# Nanobody replacements against a bacterial ribonuclease P protein

The target is the protein component of bacterial ribonuclease P.

Target sequence: MKKFALEKQQRIKREAEFKKIMEKGKSYADKYLVVYVLEKSSQINPLTSSSKEVTQEGESRLPRMGLSVSRRIGKAVIRNRIKRWMREVFRLHQSRLKDRMEIILIARSSAKELVDYFEMEKRILHLWGKARIVRN

Starting nanobody, numbered sequentially along the chain: QVQLQESGGGLVQPGGSLRLSCAASGSISNIYSMGWYRQAPGKQREPVAISRLGLPDYYAEPVKGRFTISRDNAQNKVYLQMNSLKPEDTAVYYCWLFRWFDPEDSWGQGTQVTVSS

Predicted starting complex, target first:
């Protein structure tokens, strides 16, 4: 069963996209993480359609995520573990996010103190709730 | 706040079985994740088995196939059936839960499991 696949288009990798989201989006933070969020719904005319209407092709309603884990946080093993956890949380929970959300997730230096996936999961979910980017 | 009460720990021989139980009370709305962590002497606390709503259960590699988590959402209880116990399973086992979007998780006081001949 293909449950929570992460498509290539859902990854934010280009520096220009990072800068746009960080400049125009809103930021939220805790001790371990910073999240920037930007909604692209401004390109859709809500007055002509219901919330169920599909946008342009290639402008998927799927959320997109980029991540940043500084080399200063630690060795590659630690950084890759943090990246893996961040991607897994997004992959498993992306269906809970509002349409067309663009998210940059940044690990602060104290993120190395997170000891398992579930600590990362709860921190990310909390910030998403704080950012009001979760459905319902 | 949420209160967690564990039970079912004890002393058992290698190859034996134990069943841990945990009941949640208090502010128990919106519980997302319930499960078990353990901490052996001199080690950091680690996840053992976690039940998450809408996702498959998580099991740590050393316990896969031997431990089974189950959850009674109506009574807000979680159980850990531990079979084929080994000395390396000796630890204090903590019930743990996390509510949706709450920055704070909740922990029980722990129950000792000792596997020794």
């Amino acid at each position: 069963m293909k449950k929570f696949a992460l498509e290539k288009q859902q990854r934010i990798k280009r520096e220009a996209e990072f800068k746009k989201i960080m400049e125009k989006g809103k930021s939220y933070a805790d001790k371990y993480l910073v999240v920037y969020v930007l909604e692209k719904s401004s390109q859709i005319n809500p007055l002509t359609s219901s919330s169920k209407e599909v946008t342009q092709e290639g402008e998927s309603r799927l959320p997109r995520m980029g991540l940043s884990v500084s080399r200063r946080i630690g060795k590659a093993v630690i950084r890759n573990r943090i990246k893996r956890w961040m991607r897994e949380v997004f992959r498993l929970h992306q269906s809970r996010l509002k349409d067309r959300m663009e998210i940059i997730l940044i690990a602060r230096s104290s993120a190395k103190e997170l000891v398992d996936y579930f600590e990362m999961e709860k921190r990310i979910l909390h910030l998403w709730g704080k950012a009001r980017i979760v459905r319902n | 706040q949420v209160q967690l009460q564990e039970s079912g720990g004890g002393l058992v021989q290698p190859g034996g079985s134990l069943r841990l139980s945990c009941a949640a009370s208090g502010s128990i709305s919106n519980i997302y994740s319930m499960g078990w962590y353990r901490q052996a002497p001199g080690k950091q606390r680690e996840p053992v088995a976690i039940s998450r709503l809408g996702l498959p259960d998580y099991y740590a590699e050393p316990v896969k196939g031997r431990f089974t988590i189950s959850r009674d959402n109506a009574q807000n209880k979680v159980y850990l059936q531990m079979n084929s116990l080994k000395p390396e399973d000796t630890a204090v086992y903590y019930c743990w839960l996390f509510r949706w979007f709450d920055p704070e998780d909740s922990w029980g006081q722990g129950t000792q499991v000792t596997v020794s001949s």

Every structure and binding outcome here comes from a predictive model rather than from measurement.

## F98->K

In the starting binder, F98 of CDR3 rests against target K122. Replacing it with lysine is predicted to diminish binding sharply. The mutant cannot be placed reliably on the target, so there are no contacts to explain the loss.

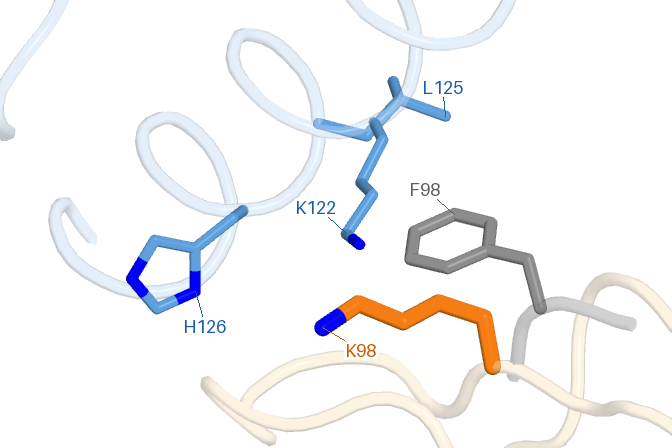
F98->K, with the old side chain in gray, the new one in orange and target K122, L125 and H126 in blue. These views use one predicted model apiece and draw its polar contacts as dashes; some don't hold up in repeat predictions, and the text doesn't count them.

## Y58->W

Binder Y58, in CDR2, lies against target F118 and here becomes tryptophan. The change is predicted to be neutral and is not kept. W58 still meets F118, and the backbone of binder L53 gains a hydrogen bond to target R96. A larger ring apparently adds little.

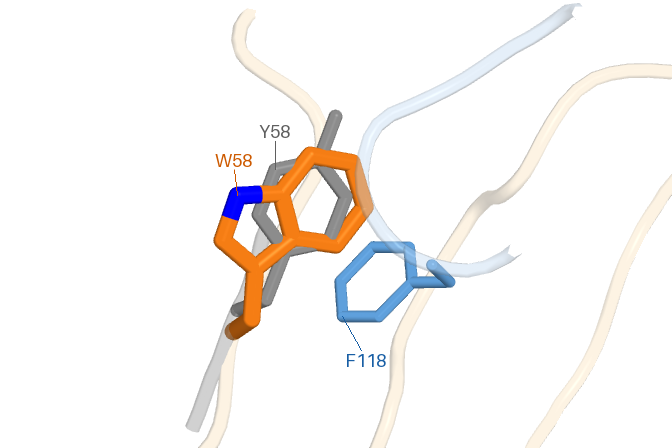
Y58->W beside target F118.

## R52->K

Lysine replaces binder R52, a CDR2 residue that leans on target F118 and forms a salt bridge with target E121. This mutant ranks far lower than the best design so far, and its docking is uncertain. Positive charge alone seems insufficient: arginine's reach and flat guanidinium group may be needed to engage both partners.

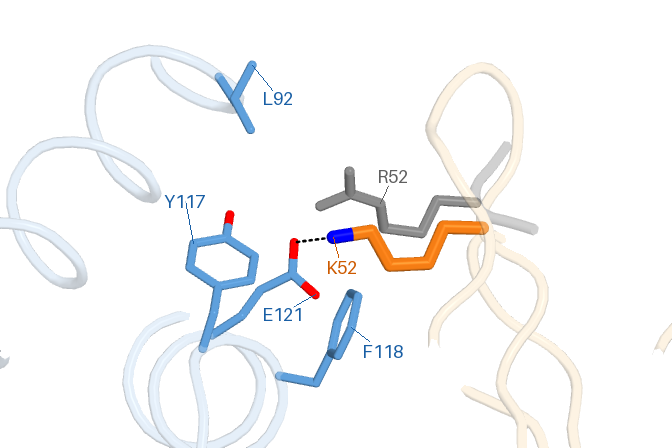
R52->K among target L92, Y117, F118 and E121.

## Y32->F and F98->R

Binder Y32, in CDR1, hydrogen-bonds to target H93 and E121 and touches L125. It becomes phenylalanine, while binder F98, beside target K122, becomes arginine. Predicted binding is essentially unchanged, and neither replacement is retained.

F32 touches only H93. R98 bonds to the target's F118 backbone and pairs with E121, but lies against the like-charged K122. Binder Y37 also loses its hydrogen bond to target D116. Gains and losses may cancel, though the two effects cannot be separated.

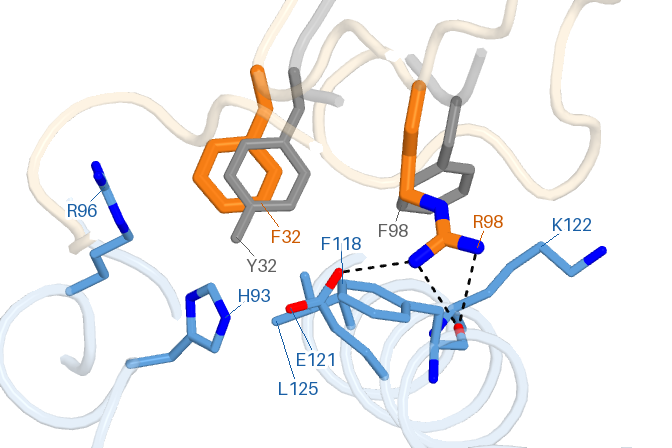
Y32->F and F98->R with target H93, R96, F118, E121, K122 and L125.

## W100->D and P103->M

In the binder's CDR3, W100 contacts target R96 and P103 contacts target H126. Changing them to aspartate and methionine, respectively, is predicted to be deleterious. D100 makes a salt bridge with R96, but M103 only grazes H126, and binder Y32 parts from target E121. The new ion pair probably fails to repay the lost packing, although neither replacement can be blamed individually.

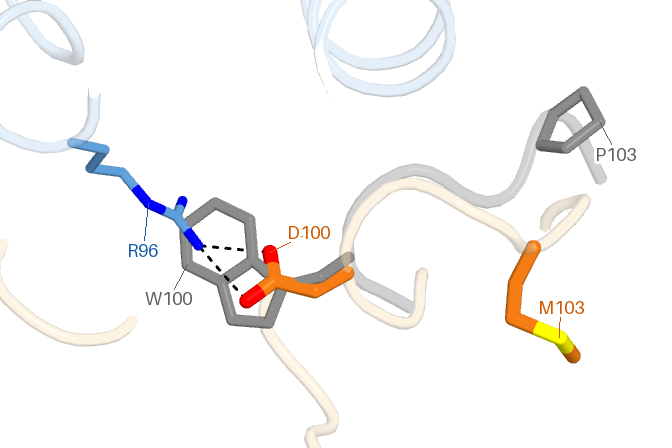
W100->D and P103->M with target R96, the old binder superimposed on the new pose.

## Y32->W

Tryptophan takes the place of binder Y32, amid target H93, E121 and L125. A large drop in binding is predicted, and no dependable pose emerges. The bulkier indole may not fit a space that accommodates a single ring.

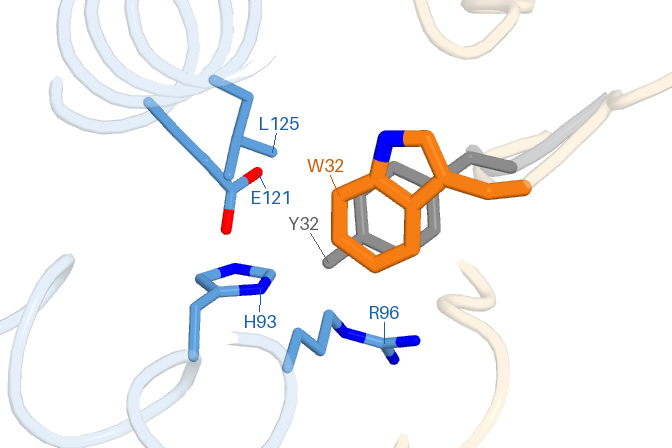
Y32->W with target H93, R96, E121 and L125.

## R52->E

This replacement reverses the charge of binder R52, the partner of target F118 and E121. It is predicted to be strongly deleterious. The model finds no convincing arrangement, but glutamate would presumably repel E121 and, like lysine, lacks arginine's shape.

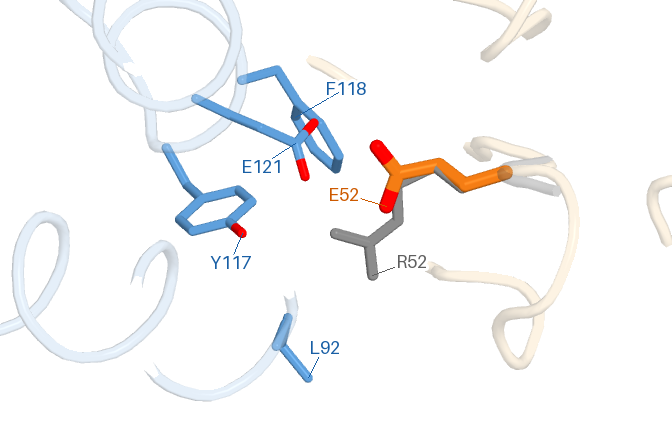
R52->E laid onto the earlier design's pose, with target L92, Y117, F118 and E121.

## F101->D

Binder F101, in CDR3, covers target L125, G129 and V134, while its backbone hydrogen-bonds to H126. With aspartate here, the design ranks lower. D101 holds no lasting contact, and binder Y32 loses target E121, although binder L53 gains its backbone bond to target R96. A small, charged group is probably a poor match for this nonpolar patch.

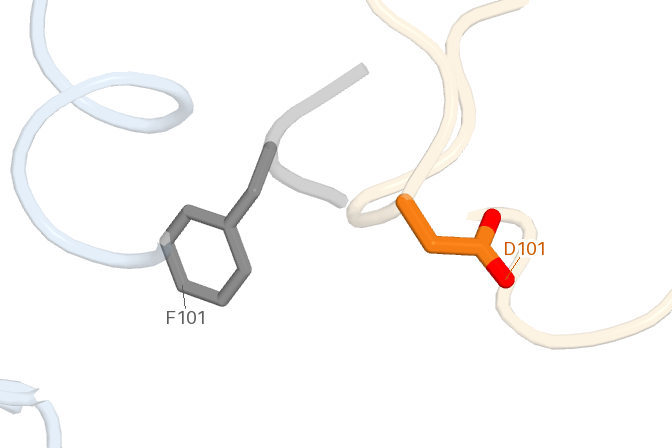
F101->D, with the old binder superimposed on the new pose.

## Y32->S

Binder Y32, which spans target H93, E121 and L125, is shortened to serine. The replacement is predicted to diminish binding. S32 makes no persistent contact, and the salt bridge from binder R52 to E121 disappears, while binder F98 picks up L125. Taken with the other mutants at position 32, this suggests that a single aromatic ring fits best.

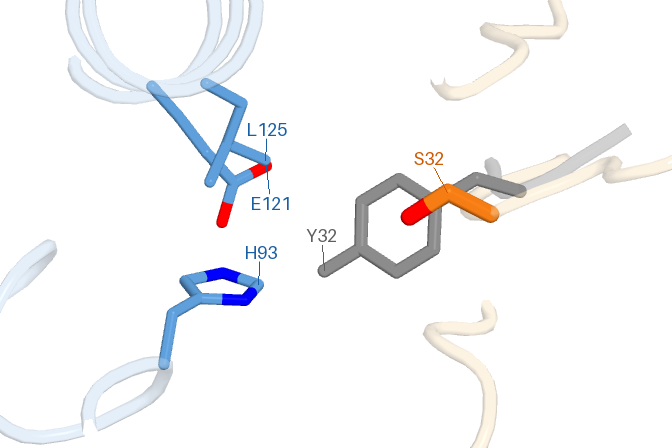
Y32->S with target H93, E121 and L125.

## Y58->I and F98->L

Two binder rings become aliphatic: Y58, on target F118, changes to isoleucine, and F98, on target K122, to leucine. The double mutant ranks far below the best design so far. Without a trustworthy pose, it is unclear whether one replacement or their combination is responsible.

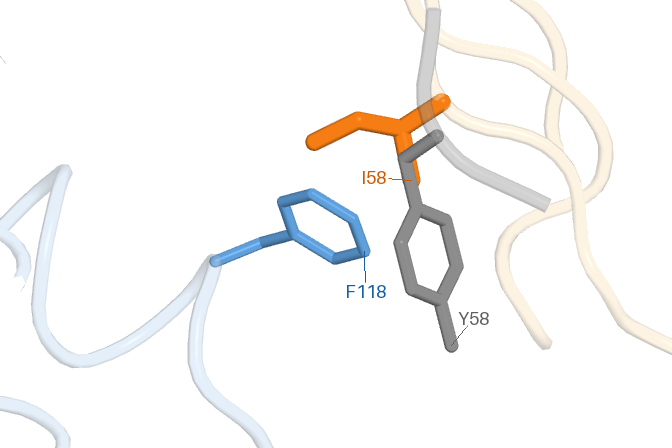
Y58->I beside target F118.

## F101->Q

Glutamine replaces binder F101 over target L125, G129 and V134. The predicted effect is deleterious. Q101 merely brushes target H126, and once more binder Y32 loses target E121 as binder L53 bonds to target R96. Since an uncharged polar residue also fares poorly, the missing ring is a likelier cause than charge alone.

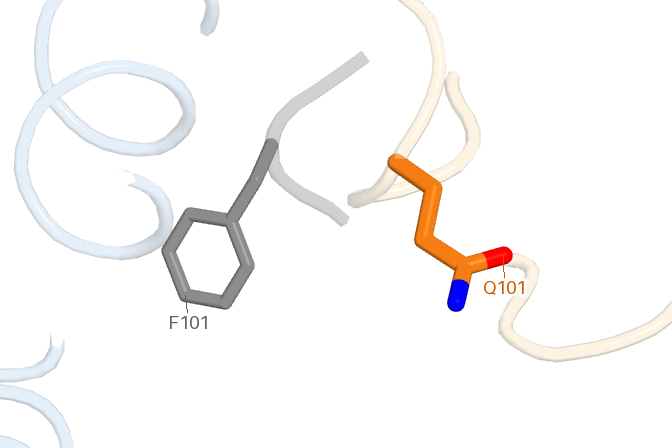
F101->Q, with the old binder overlaid on the new pose.

## P103->V

Binder P103, which sits against target H126, becomes valine. The mutant ranks about level with the starting nanobody, which remains the best design so far. V103 preserves the H126 contact, and binder W96 now touches target F118. A compact nonpolar side chain seems sufficient here.

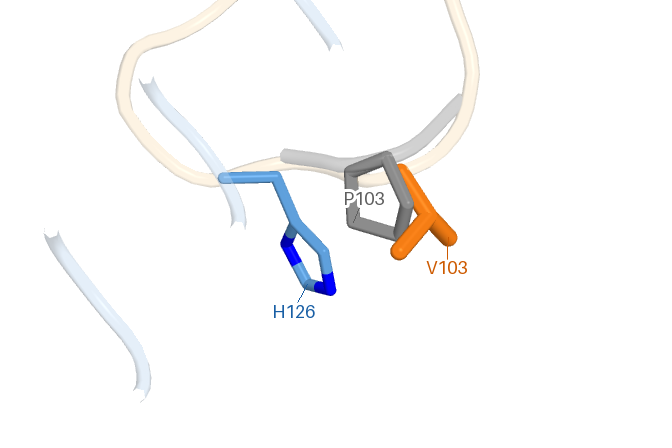
P103->V beside target H126.

## D105->S

Binder D105, in CDR3, lies along target K122 and forms a salt bridge with it. Serine at this position is predicted to boost binding, and the replacement is carried forward.

S105 hydrogen-bonds to K122 instead. The backbones of binder L53 and P103 gain bonds to target R96 and R123, respectively, and binder F98 reaches target L125, while binder Y32 loses its packing against target E121. An exposed salt bridge often yields little net energy, and the smaller residue may let the loop settle more favorably.

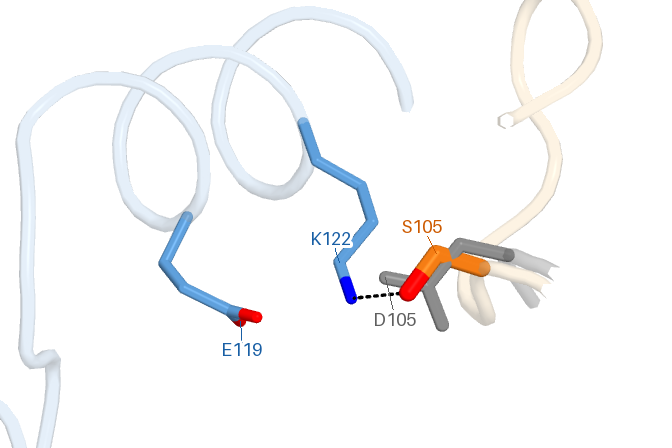
D105->S with target E119 and K122.

## F101->Y and D102->S

In the design carrying S105, binder F101, on target L125, G129 and V134, becomes tyrosine. Binder D102, which only skims target K122 and H126, becomes serine. The pair is predicted to be beneficial, and both are kept.

Y101 preserves the ring's contacts and adds a hydrogen bond to target R96, while S102 stays peripheral. Binder Y32 regains its packing on target E121, binder W100 meets target H93, and binder L53 releases R96. The added hydroxyl, the removed charge or both could account for the gain.

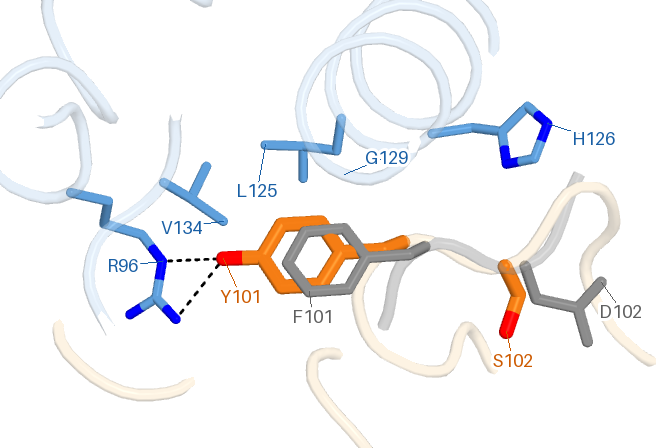
F101->Y and D102->S with target R96, L125, H126, G129 and V134.

## F98->L

Binder F98, now touching target K122 and L125, is changed to leucine. This mutant ranks higher and becomes the best design so far.

L98 contacts only K122. Binder Y37 and W100 lose packing against target D116 and L125, respectively, and binder S105 loses its bond to K122, so the contacts do not explain the gain. The result casts suspicion on Y58->I in the earlier double mutant, although CDR3 has changed since then.

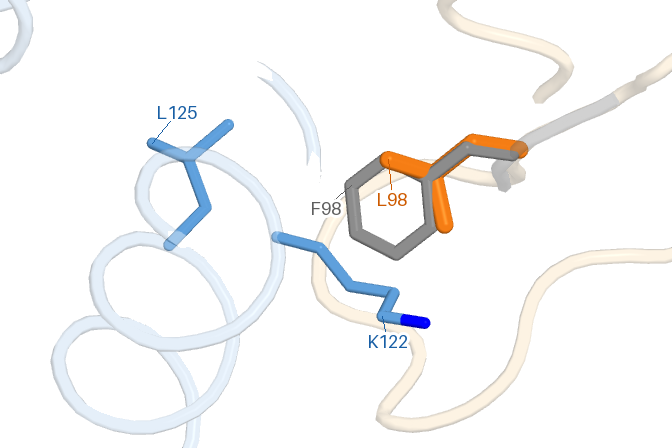
F98->L with target K122 and L125.

## P56->E

Binder P56, in CDR2, has no stable contact with the target and becomes glutamate. Predicted binding hardly shifts, so proline stays. E56 likewise finds no partner, suggesting that this position contributes little.

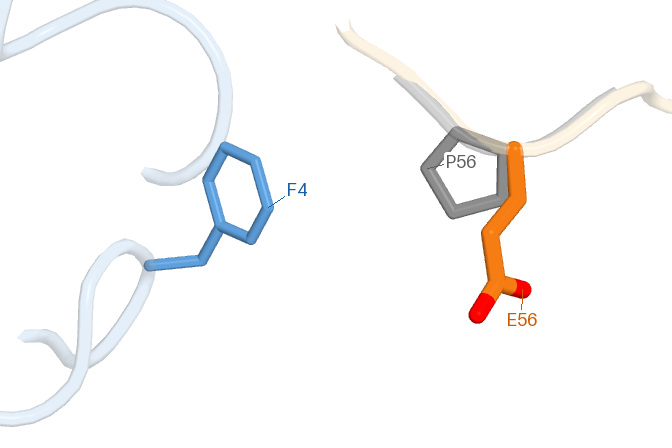
P56->E with target F4.

## Y58->F

Phenylalanine replaces binder Y58, removing the hydroxyl from the ring that meets target F118. The change is predicted to be neutral and is not adopted. F58 keeps the contact, as tryptophan does, so an aromatic surface probably matters more than the hydroxyl.

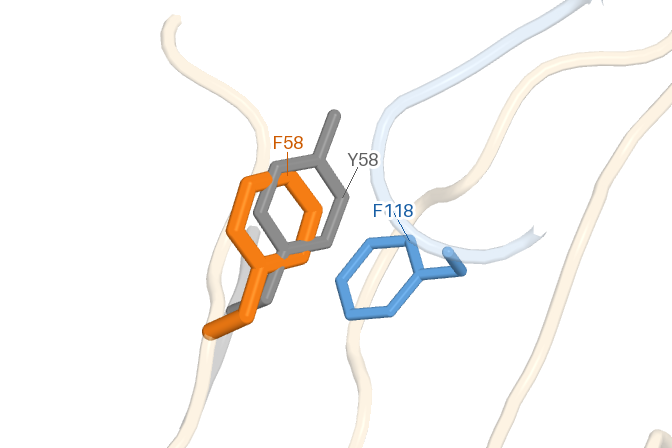
Y58->F beside target F118.

## The resulting design

The best design overall carries F98->L, F101->Y, D102->S and D105->S. It ranks far higher than the starting nanobody, and its interface is predicted with confidence.

Final sequence: QVQLQESGGGLVQPGGSLRLSCAASGSISNIYSMGWYRQAPGKQREPVAISRLGLPDYYAEPVKGRFTISRDNAQNKVYLQMNSLKPEDTAVYYCWLLRWYSPESSWGQGTQVTVSS

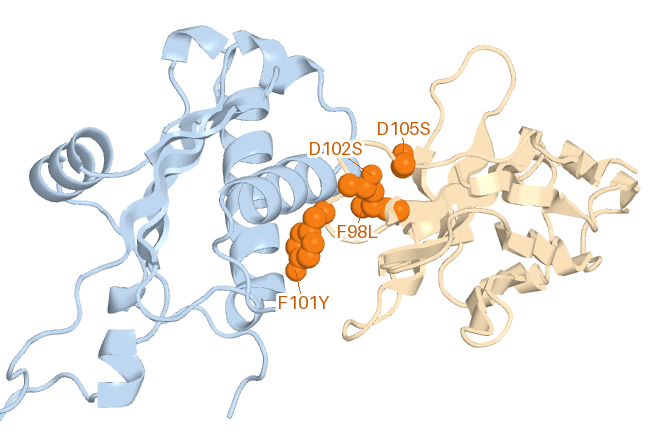
The final complex, with the target in pale blue, the binder in pale orange and the replaced side chains as orange spheres.

## What this target wants from a binder

The predictions favor a binder that covers the target's exposed helical residues while satisfying E121. Binder P47, I50, R52 and Y58 gather around target F118, with any of the three aromatic residues tried serving at 58. Target E121 is best met by arginine at binder position 52 and tyrosine at 32, which also engages target H93 and L125. Framework Y37 adds a hydrogen bond to target D116.

In the binder's CDR3, the predictions favor keeping W100 against target H93 and R96, a ring at 101 over target L125, G129 and V134, and proline or valine at 103 beside target H126. They prefer serine to aspartate at 105, Y101 together with S102, and, in that setting, leucine at 98. The bond from Y101 to R96 is absent from the final model, making ring packing the more consistent feature.

The predictions argue against lysine or glutamate at binder position 52, tryptophan or serine at 32, lysine at 98, and aspartate or glutamine at 101. They also disfavor D100 combined with M103 and leave isoleucine at 58 suspect.